A tryptophan on one helix of the target, an ABM domain-containing protein from Actinomycetes, was the landmark of this site. Around it lay phenylalanines and methionines, with β-strands alongside and charged residues at the edges.

Target sequence: MSVVKINVLTVPAEQRETLEQRFASRAGAVENSDGFEWFELLRPVEGTDQYLVYTRWRDEAAFQAWMEGPMKASHQGQGGGERPKPASSSAAVWTFEVVQQAAPPAPEGA

The starting design, a helical minibinder of 73 residues: QSLYERFYDALARLARGNPRARRLMYDKAFQGYNLMELYEGLEDDEAARREYERELEEIYEEARREIRRILAQ

Predicted starting complex, target first:
């Protein structure tokens, strides 16, 4: 059963663009992991002021394997560019099981 | 050993082998991982490094309290 891990971020308004740029520059890091299913960075519009870093995995074991292997390894050596000052902090990680999902039907023909 | 690696290893030591505590450990480690990404490239900025360390310490202390409750059951 697919598992959703959401990192909930409180981000000051002046840092929103910087956050979005940093996540865009990280494309490809997690998407190649075994059992990865989906990623979205969700900007708050109404109802909350928090960003959601949405990830979906084939199961909890796939998420934990990523945490033990590729994620743990990815922070050992790295370079960075010039960066503005950071201001945001993570508020929580929410975990869900996917009990129902639907997609639009495939289009007829090519 | 990087600051994030020390944080991760400290969480693992708190959780030991308890399955409920290990699930919490991974969630807290993931929370810290997103902070690490926000501070990437700022290792030479001492103020940014202190703030990152402070935020990881807050996550660790919350995890320590929650894991101690789990282990005491």
């Amino acid at each position: 059963m697919s598992v959703v891990k959401i990192n909930v971020l409180t981000v000051p308004a002046e840092q929103r663009e910087t956050l979005e740029q940093r996540f865009a520059s990280r494309a490809g890091a997690v998407e190649n992991s075994d059992g990865f299913e989906w990623f979205e960075l969700l900007r708050p519009v109404e109802g909350t002021d928090q960003y959601l870093v949405y990830t979906r995995w084939r199961d909890e074991a796939a998420f934990q394997a990523w945490m033990e292997g590729p994620m743990k390894a990815s922070h050992q050596g790295q370079g960075g560019g010039e960066r503005p000052k950071p201001a945001s902090s993570s508020a929580a990680v929410w975990t869900f099981e996917v009990v129902q999902q639907a997609a639009p039907p495939a289009p007829e023909g090519a | 050993q990087s600051l994030y690696e020390r944080f991760y290893d400290a969480l693992a030591r708190l959780a030991r082998g308890n399955p409920r505590a290990r699930r919490l450990m991974y969630d807290k480690a993931f929370q810290g991982y997103n902070l690490m990404e926000l501070y990437e490239g700022l290792e030479d900025d001492e103020a940014a490094r202190r703030e990152y360390e402070r935020e990881l310490e807050e996550i660790y202390e919350e995890a320590r309290r929650e894991i101690r409750r789990i282990l005491a059951q």

All structures and binding effects described here were computed, and none was measured. Mutations always refer to the binder, and the parent sequence means the best design up to that point.

## Design 1: Glu37Ile

Glu37Ile, in binder helix 2, ranked better than the start and became the parent sequence. The glutamate had formed a salt bridge with target Arg26. Isoleucine gave that up but still lay against Arg26, and also reached target Arg22 and Phe23. An aromatic ring and the carbon stems of arginines offer a nonpolar surface, and covering it probably outweighed the lost charge pair.

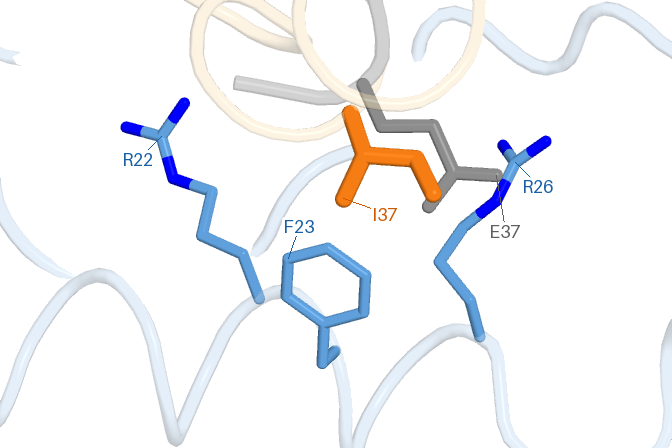
Glu37Ile, with the old side chain in gray, the new one in orange, and target Arg22, Phe23 and Arg26 in blue. Only one of the repeated predictions is pictured each time, with dashes for its possible hydrogen bonds; only those that persist from model to model count as bonds in the text.

## Design 2: Phe30Ile and Glu55Phe

Phe30Ile in helix 2 and Glu55Phe in helix 3 together ranked far worse. Binder Phe30 had nestled among target residues including Phe63, Trp66, Met67 and Val93, whereas Glu55 had only grazed target Ser88. The mutant could not be placed reliably on the target. Losing the well-enclosed ring seemed the likelier cause, though neither mutation was tested alone.

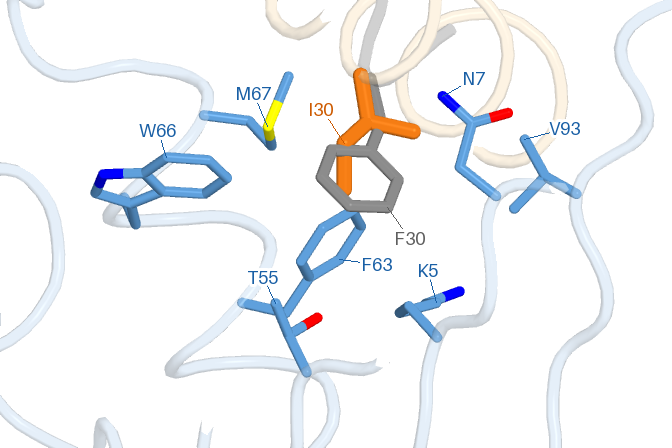
Phe30Ile beside target residues including Phe63, Trp66, Met67 and Val93.

## Design 3: Met36Ala

Met36Ala, in helix 2, was predicted to bind more weakly. Methionine had only brushed target Arg26, Ser74 and His75, and alanine made no lasting contact. Binder Asp27, Gln31 and Asn34 also lost contacts, so the methionine may have helped seat the helix.

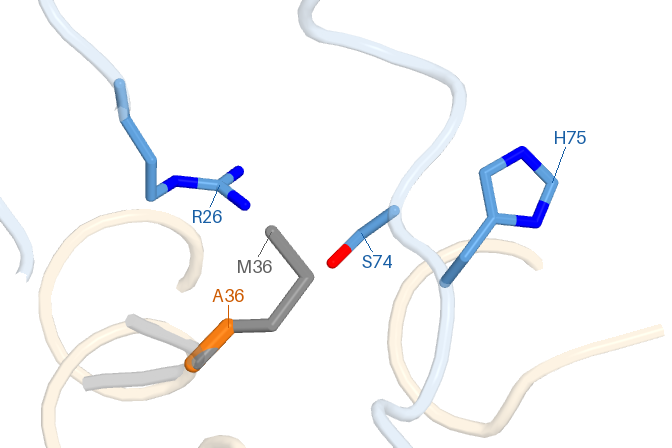
Met36Ala near target Arg26, Ser74 and His75.

## Design 4: Glu5Gln

Glu5Gln, in helix 1, gave a poorer predicted binder. Both side chains skimmed target Lys72, and glutamine also skimmed His75. Removing a negative charge near a lysine may have cost some attraction, but such faint contacts did not explain the result well.

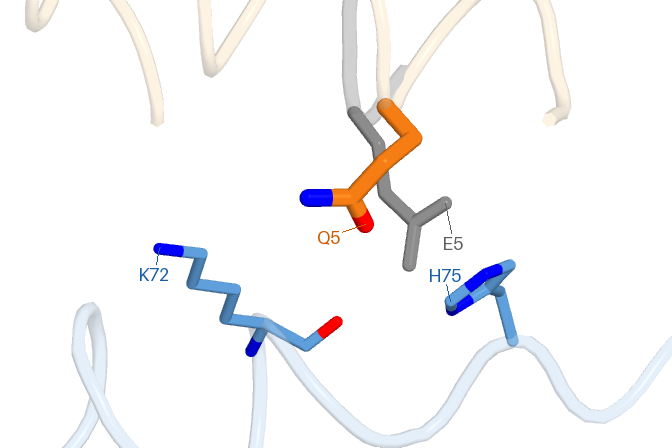
Glu5Gln near target Lys72 and His75.

## Design 5: Tyr33Leu and Leu42Tyr

Tyr33Leu in helix 2 and Leu42Tyr in the following loop were jointly predicted to be helpful, and both were kept. Leucine at position 33 stayed against target Trp66 but lost the tyrosine's contact with Met71 and its hydrogen bond to Arg26.

At position 42, leucine had touched target Arg83 and Pro84. Tyrosine extended along that loop to Lys85 and Pro86 and hydrogen-bonded to the Pro84 backbone. A broad ring with a polar tip plausibly suited the loop, but the credit belonged to the pair.

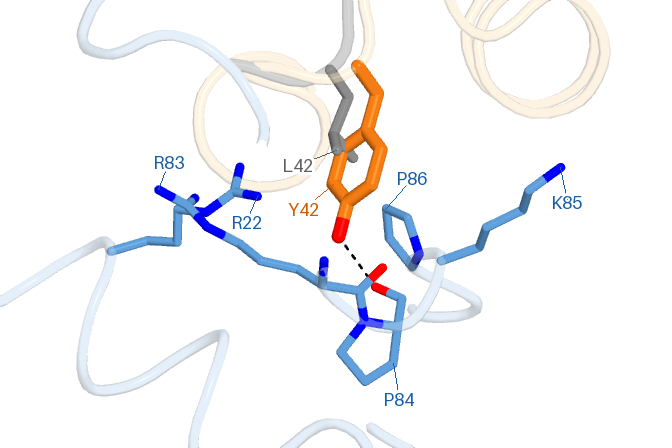
Leu42Tyr with target Arg22 and the loop from Arg83 to Pro86.

## Design 6: Tyr8Met and Gln31Val

Combining Tyr8Met in helix 1 with Gln31Val in helix 2 ranked worse. Binder Tyr8 had hydrogen-bonded to the backbone of target Met67, and methionine found no steady partner. Valine touched target Ala91, Ala92 and Val93, but the hydrogen bonds from position 31 to target Asn7 and the Ser90 backbone disappeared. Either mutation could have been responsible.

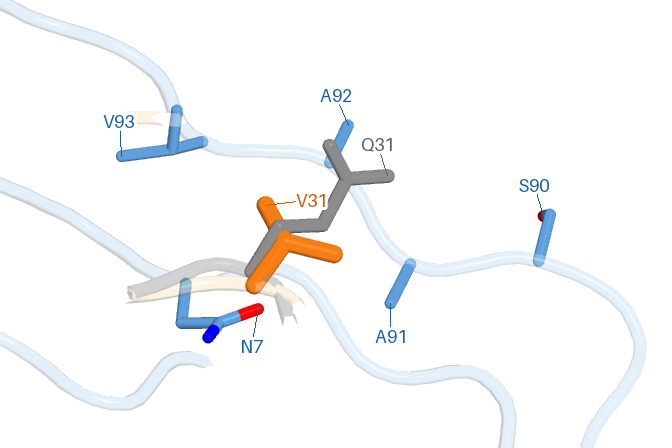
Gln31Val beside target Asn7 and Ser90 through Val93.

## Design 7: Asn34Met

With Asn34Met in helix 2, the design was predicted to bind more tightly, and it became the parent sequence. Asparagine had touched only target Asn7. Methionine kept that contact and added target Leu9, Phe23 and Val53, suggesting that a nonpolar side chain suited a hydrophobic patch the amide had left largely unused.

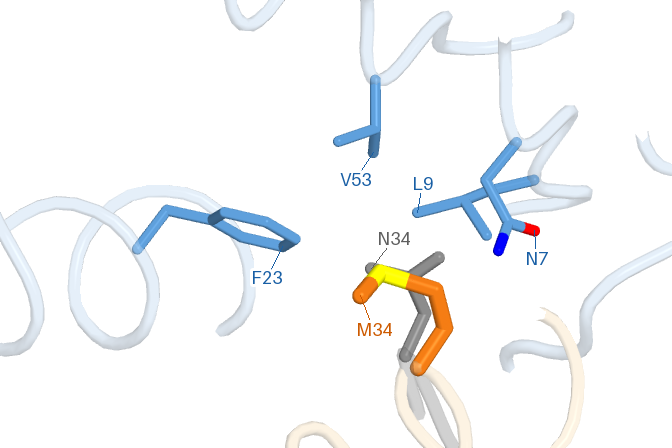
Asn34Met among target Asn7, Leu9, Phe23 and Val53.

## Design 8: Gln31Tyr

Gln31Tyr was predicted to be harmful. Glutamine had rested against target Ser90 and Ala92 and hydrogen-bonded to the Ser90 backbone. Tyrosine met target Leu9 and Ala91 instead, while binder Leu35 and Leu38 lost touch with target Ser89 and Ser88, respectively. The new packing apparently did not repay the lost bond and neighboring contacts.

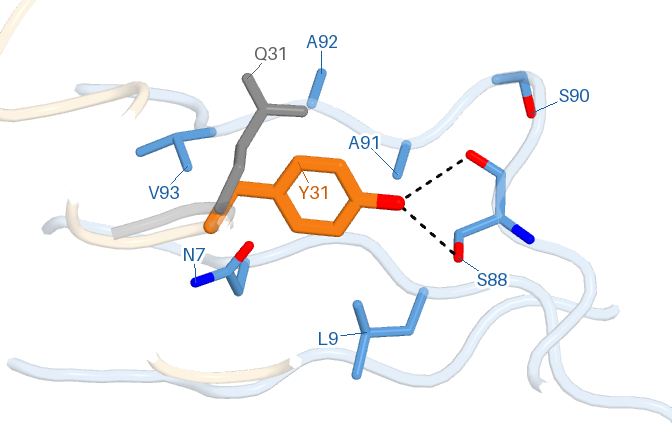
Gln31Tyr with target residues including Leu9, Ser90, Ala91 and Ala92.

## Design 9: Tyr8Met and Met34Asn

Tyr8Met with the reversion Met34Asn ranked far worse. Binder position 8 lost its contact with target Met71, and asparagine at 34 retained target Asn7 and Leu9 but not Phe23 or Val53. Design 7 suggested that the reversion explained part of the drop, and removing the tyrosine may have added to it.

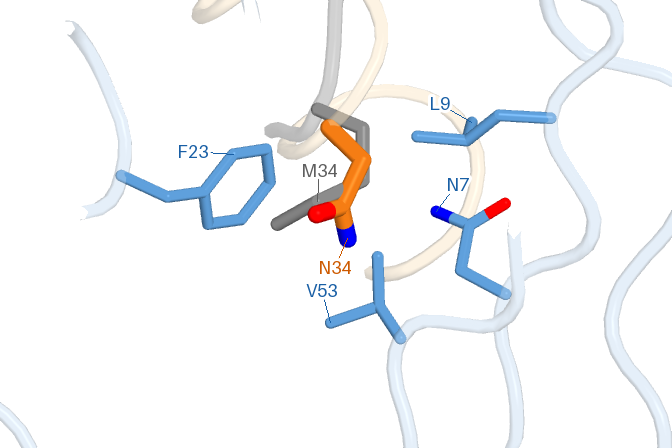
Met34Asn among target Asn7, Leu9, Phe23 and Val53.

## Design 10: Leu33Ile

Leu33Ile produced a poorer predicted binder. Leucine had lain against target Trp66 and Met67, whereas isoleucine touched Met71 instead. The two are the same size, but isoleucine branches closer to the backbone, a shape that may have kept it from reaching the tryptophan.

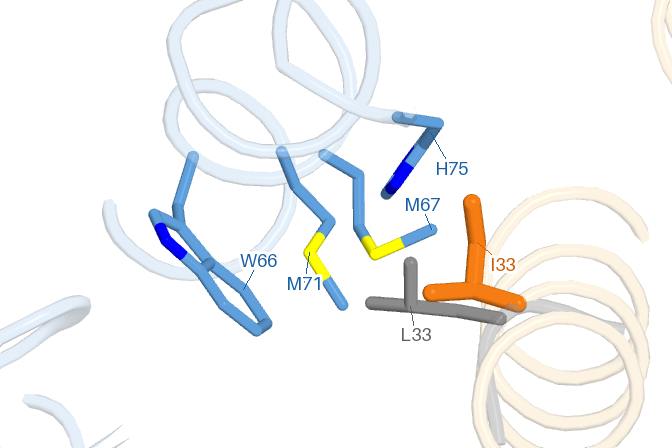
Leu33Ile near target Trp66, Met67, Met71 and His75.

## Design 11: Tyr8Gln and Gln31Phe

The design carrying Tyr8Gln and Gln31Phe was predicted to bind far more weakly. Glutamine at position 8 lost the contact with target Met71. Phenylalanine at 31 behaved like the earlier tyrosine, meeting target Leu9 and Ala91 and giving up the Ser90 backbone bond. Both losses may have contributed.

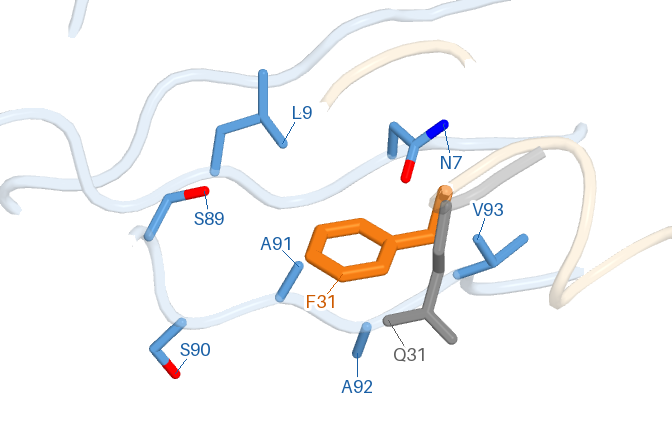
Gln31Phe beside target Asn7, Leu9 and Ser89 through Val93.

## Design 12: Arg23Phe

Arg23Phe, in helix 2, was predicted to be harmless but brought no gain, so it was not kept. Arginine had leaned on target Glu60, and phenylalanine did likewise while adding Thr95. This position did not appear to need a positive charge.

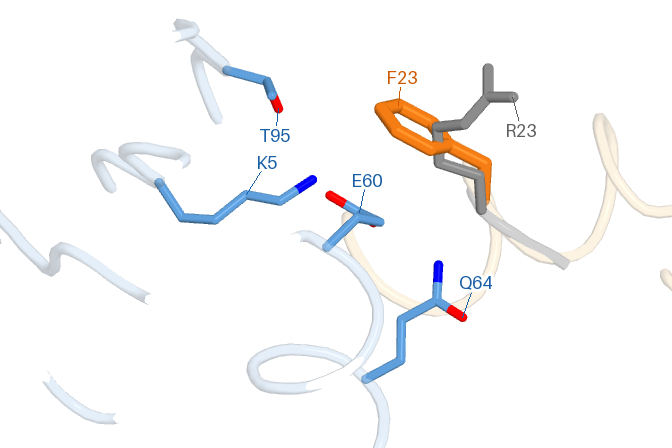
Arg23Phe near target Lys5, Glu60, Gln64 and Thr95.

## Design 13: Asp27Trp

Asp27Trp, also in helix 2, ranked far worse. Aspartate had formed a salt bridge with target Lys5, despite the like charge of target Glu60 nearby. Tryptophan kept the contact with target Val93 and hydrogen-bonded to its backbone, but the salt bridge vanished. Binder Phe30 and Gln31 also lost their hydrogen bonds to target Asn7 and Ser90, so both the lost charge and the added bulk probably mattered.

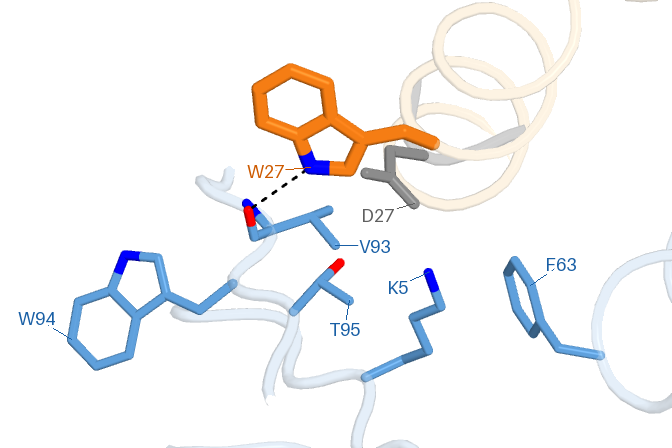
Asp27Trp with target Lys5, Phe63 and Val93 through Thr95.

## Design 14: Met34Ile

Met34Ile ranked about the same, and methionine stayed. Isoleucine held target Asn7, Leu9 and Phe23 but missed Val53. Taken with the asparagine designs, this suggested that nonpolar contact with Leu9 and Phe23 mattered more than methionine's full reach.

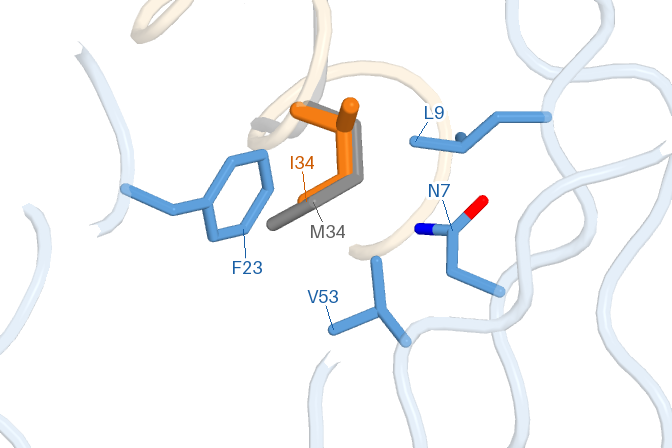
Met34Ile among target Asn7, Leu9, Phe23 and Val53.

## Design 15: Tyr8Pro

Tyr8Pro was predicted to be very harmful. Tyrosine's contact with target Met71 disappeared, leaving position 8 without a steady partner, as methionine and glutamine had. Proline also lacks the backbone NH that a helix relies on, so strain in helix 1 may have deepened the loss.

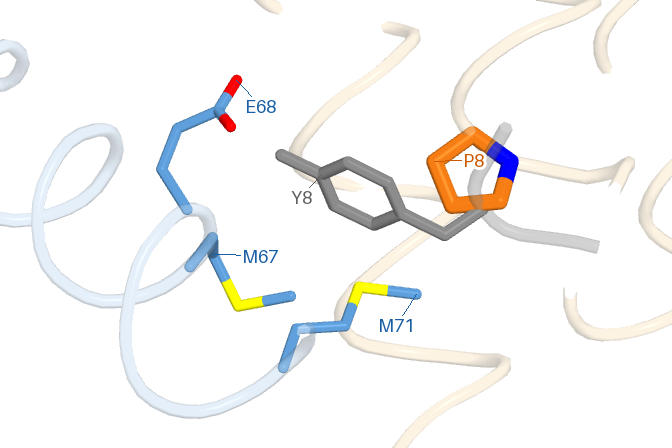
Tyr8Pro near target Met67, Glu68 and Met71.

## Design 16: Leu33Trp

Leu33Trp ranked about level with the parent sequence and was not adopted. The larger side chain lost leucine's contact with target Met67 but remained against Trp66. Set beside isoleucine, which lost both, this pointed to Trp66 as the more important partner.

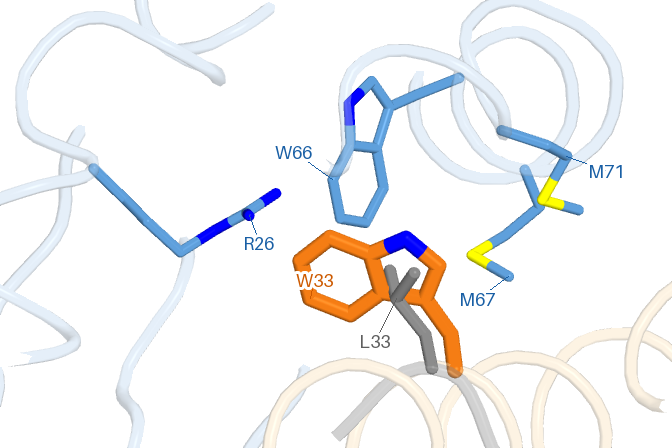
Leu33Trp with target Arg26, Trp66, Met67 and Met71.

## The resulting binder

The best was design 7, which carried Tyr33Leu, Asn34Met, Glu37Ile and Leu42Tyr. It ranked far better than the start, and its interface was predicted with confidence.

Final sequence: QSLYERFYDALARLARGNPRARRLMYDKAFQGLMLMILYEGYEDDEAARREYERELEEIYEEARREIRRILAQ

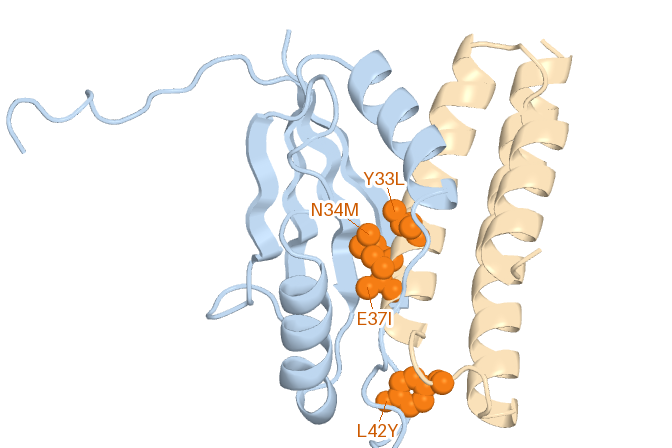
The final complex, with the target in pale blue, the binder in pale orange, and side chains that differ from the start as orange spheres.

The predictions favored a largely hydrophobic face on binder helix 2. Phe30 sat in the target's aromatic cluster, with leucine or tryptophan at 33 against target Trp66, methionine or isoleucine at 34 against target Leu9 and Phe23, and isoleucine at 37 against target Arg26. Beside that face, they favored modestly sized polar residues: Asp27 paired with target Lys5, and Gln31 bonded to the target's Ser90 backbone. Tyrosines flanked the interface, at 8 against target Met71 and at 42 along the target loop, though the latter was tested only with Tyr33Leu.

The predictions argued against aromatic bulk at binder positions 27 and 31, isoleucine at 33, proline at 8 and, less directly, any other tested replacement of Tyr8 or Phe30. Position 23 tolerated phenylalanine, but Met36 and Glu5 were better retained despite their faint contacts.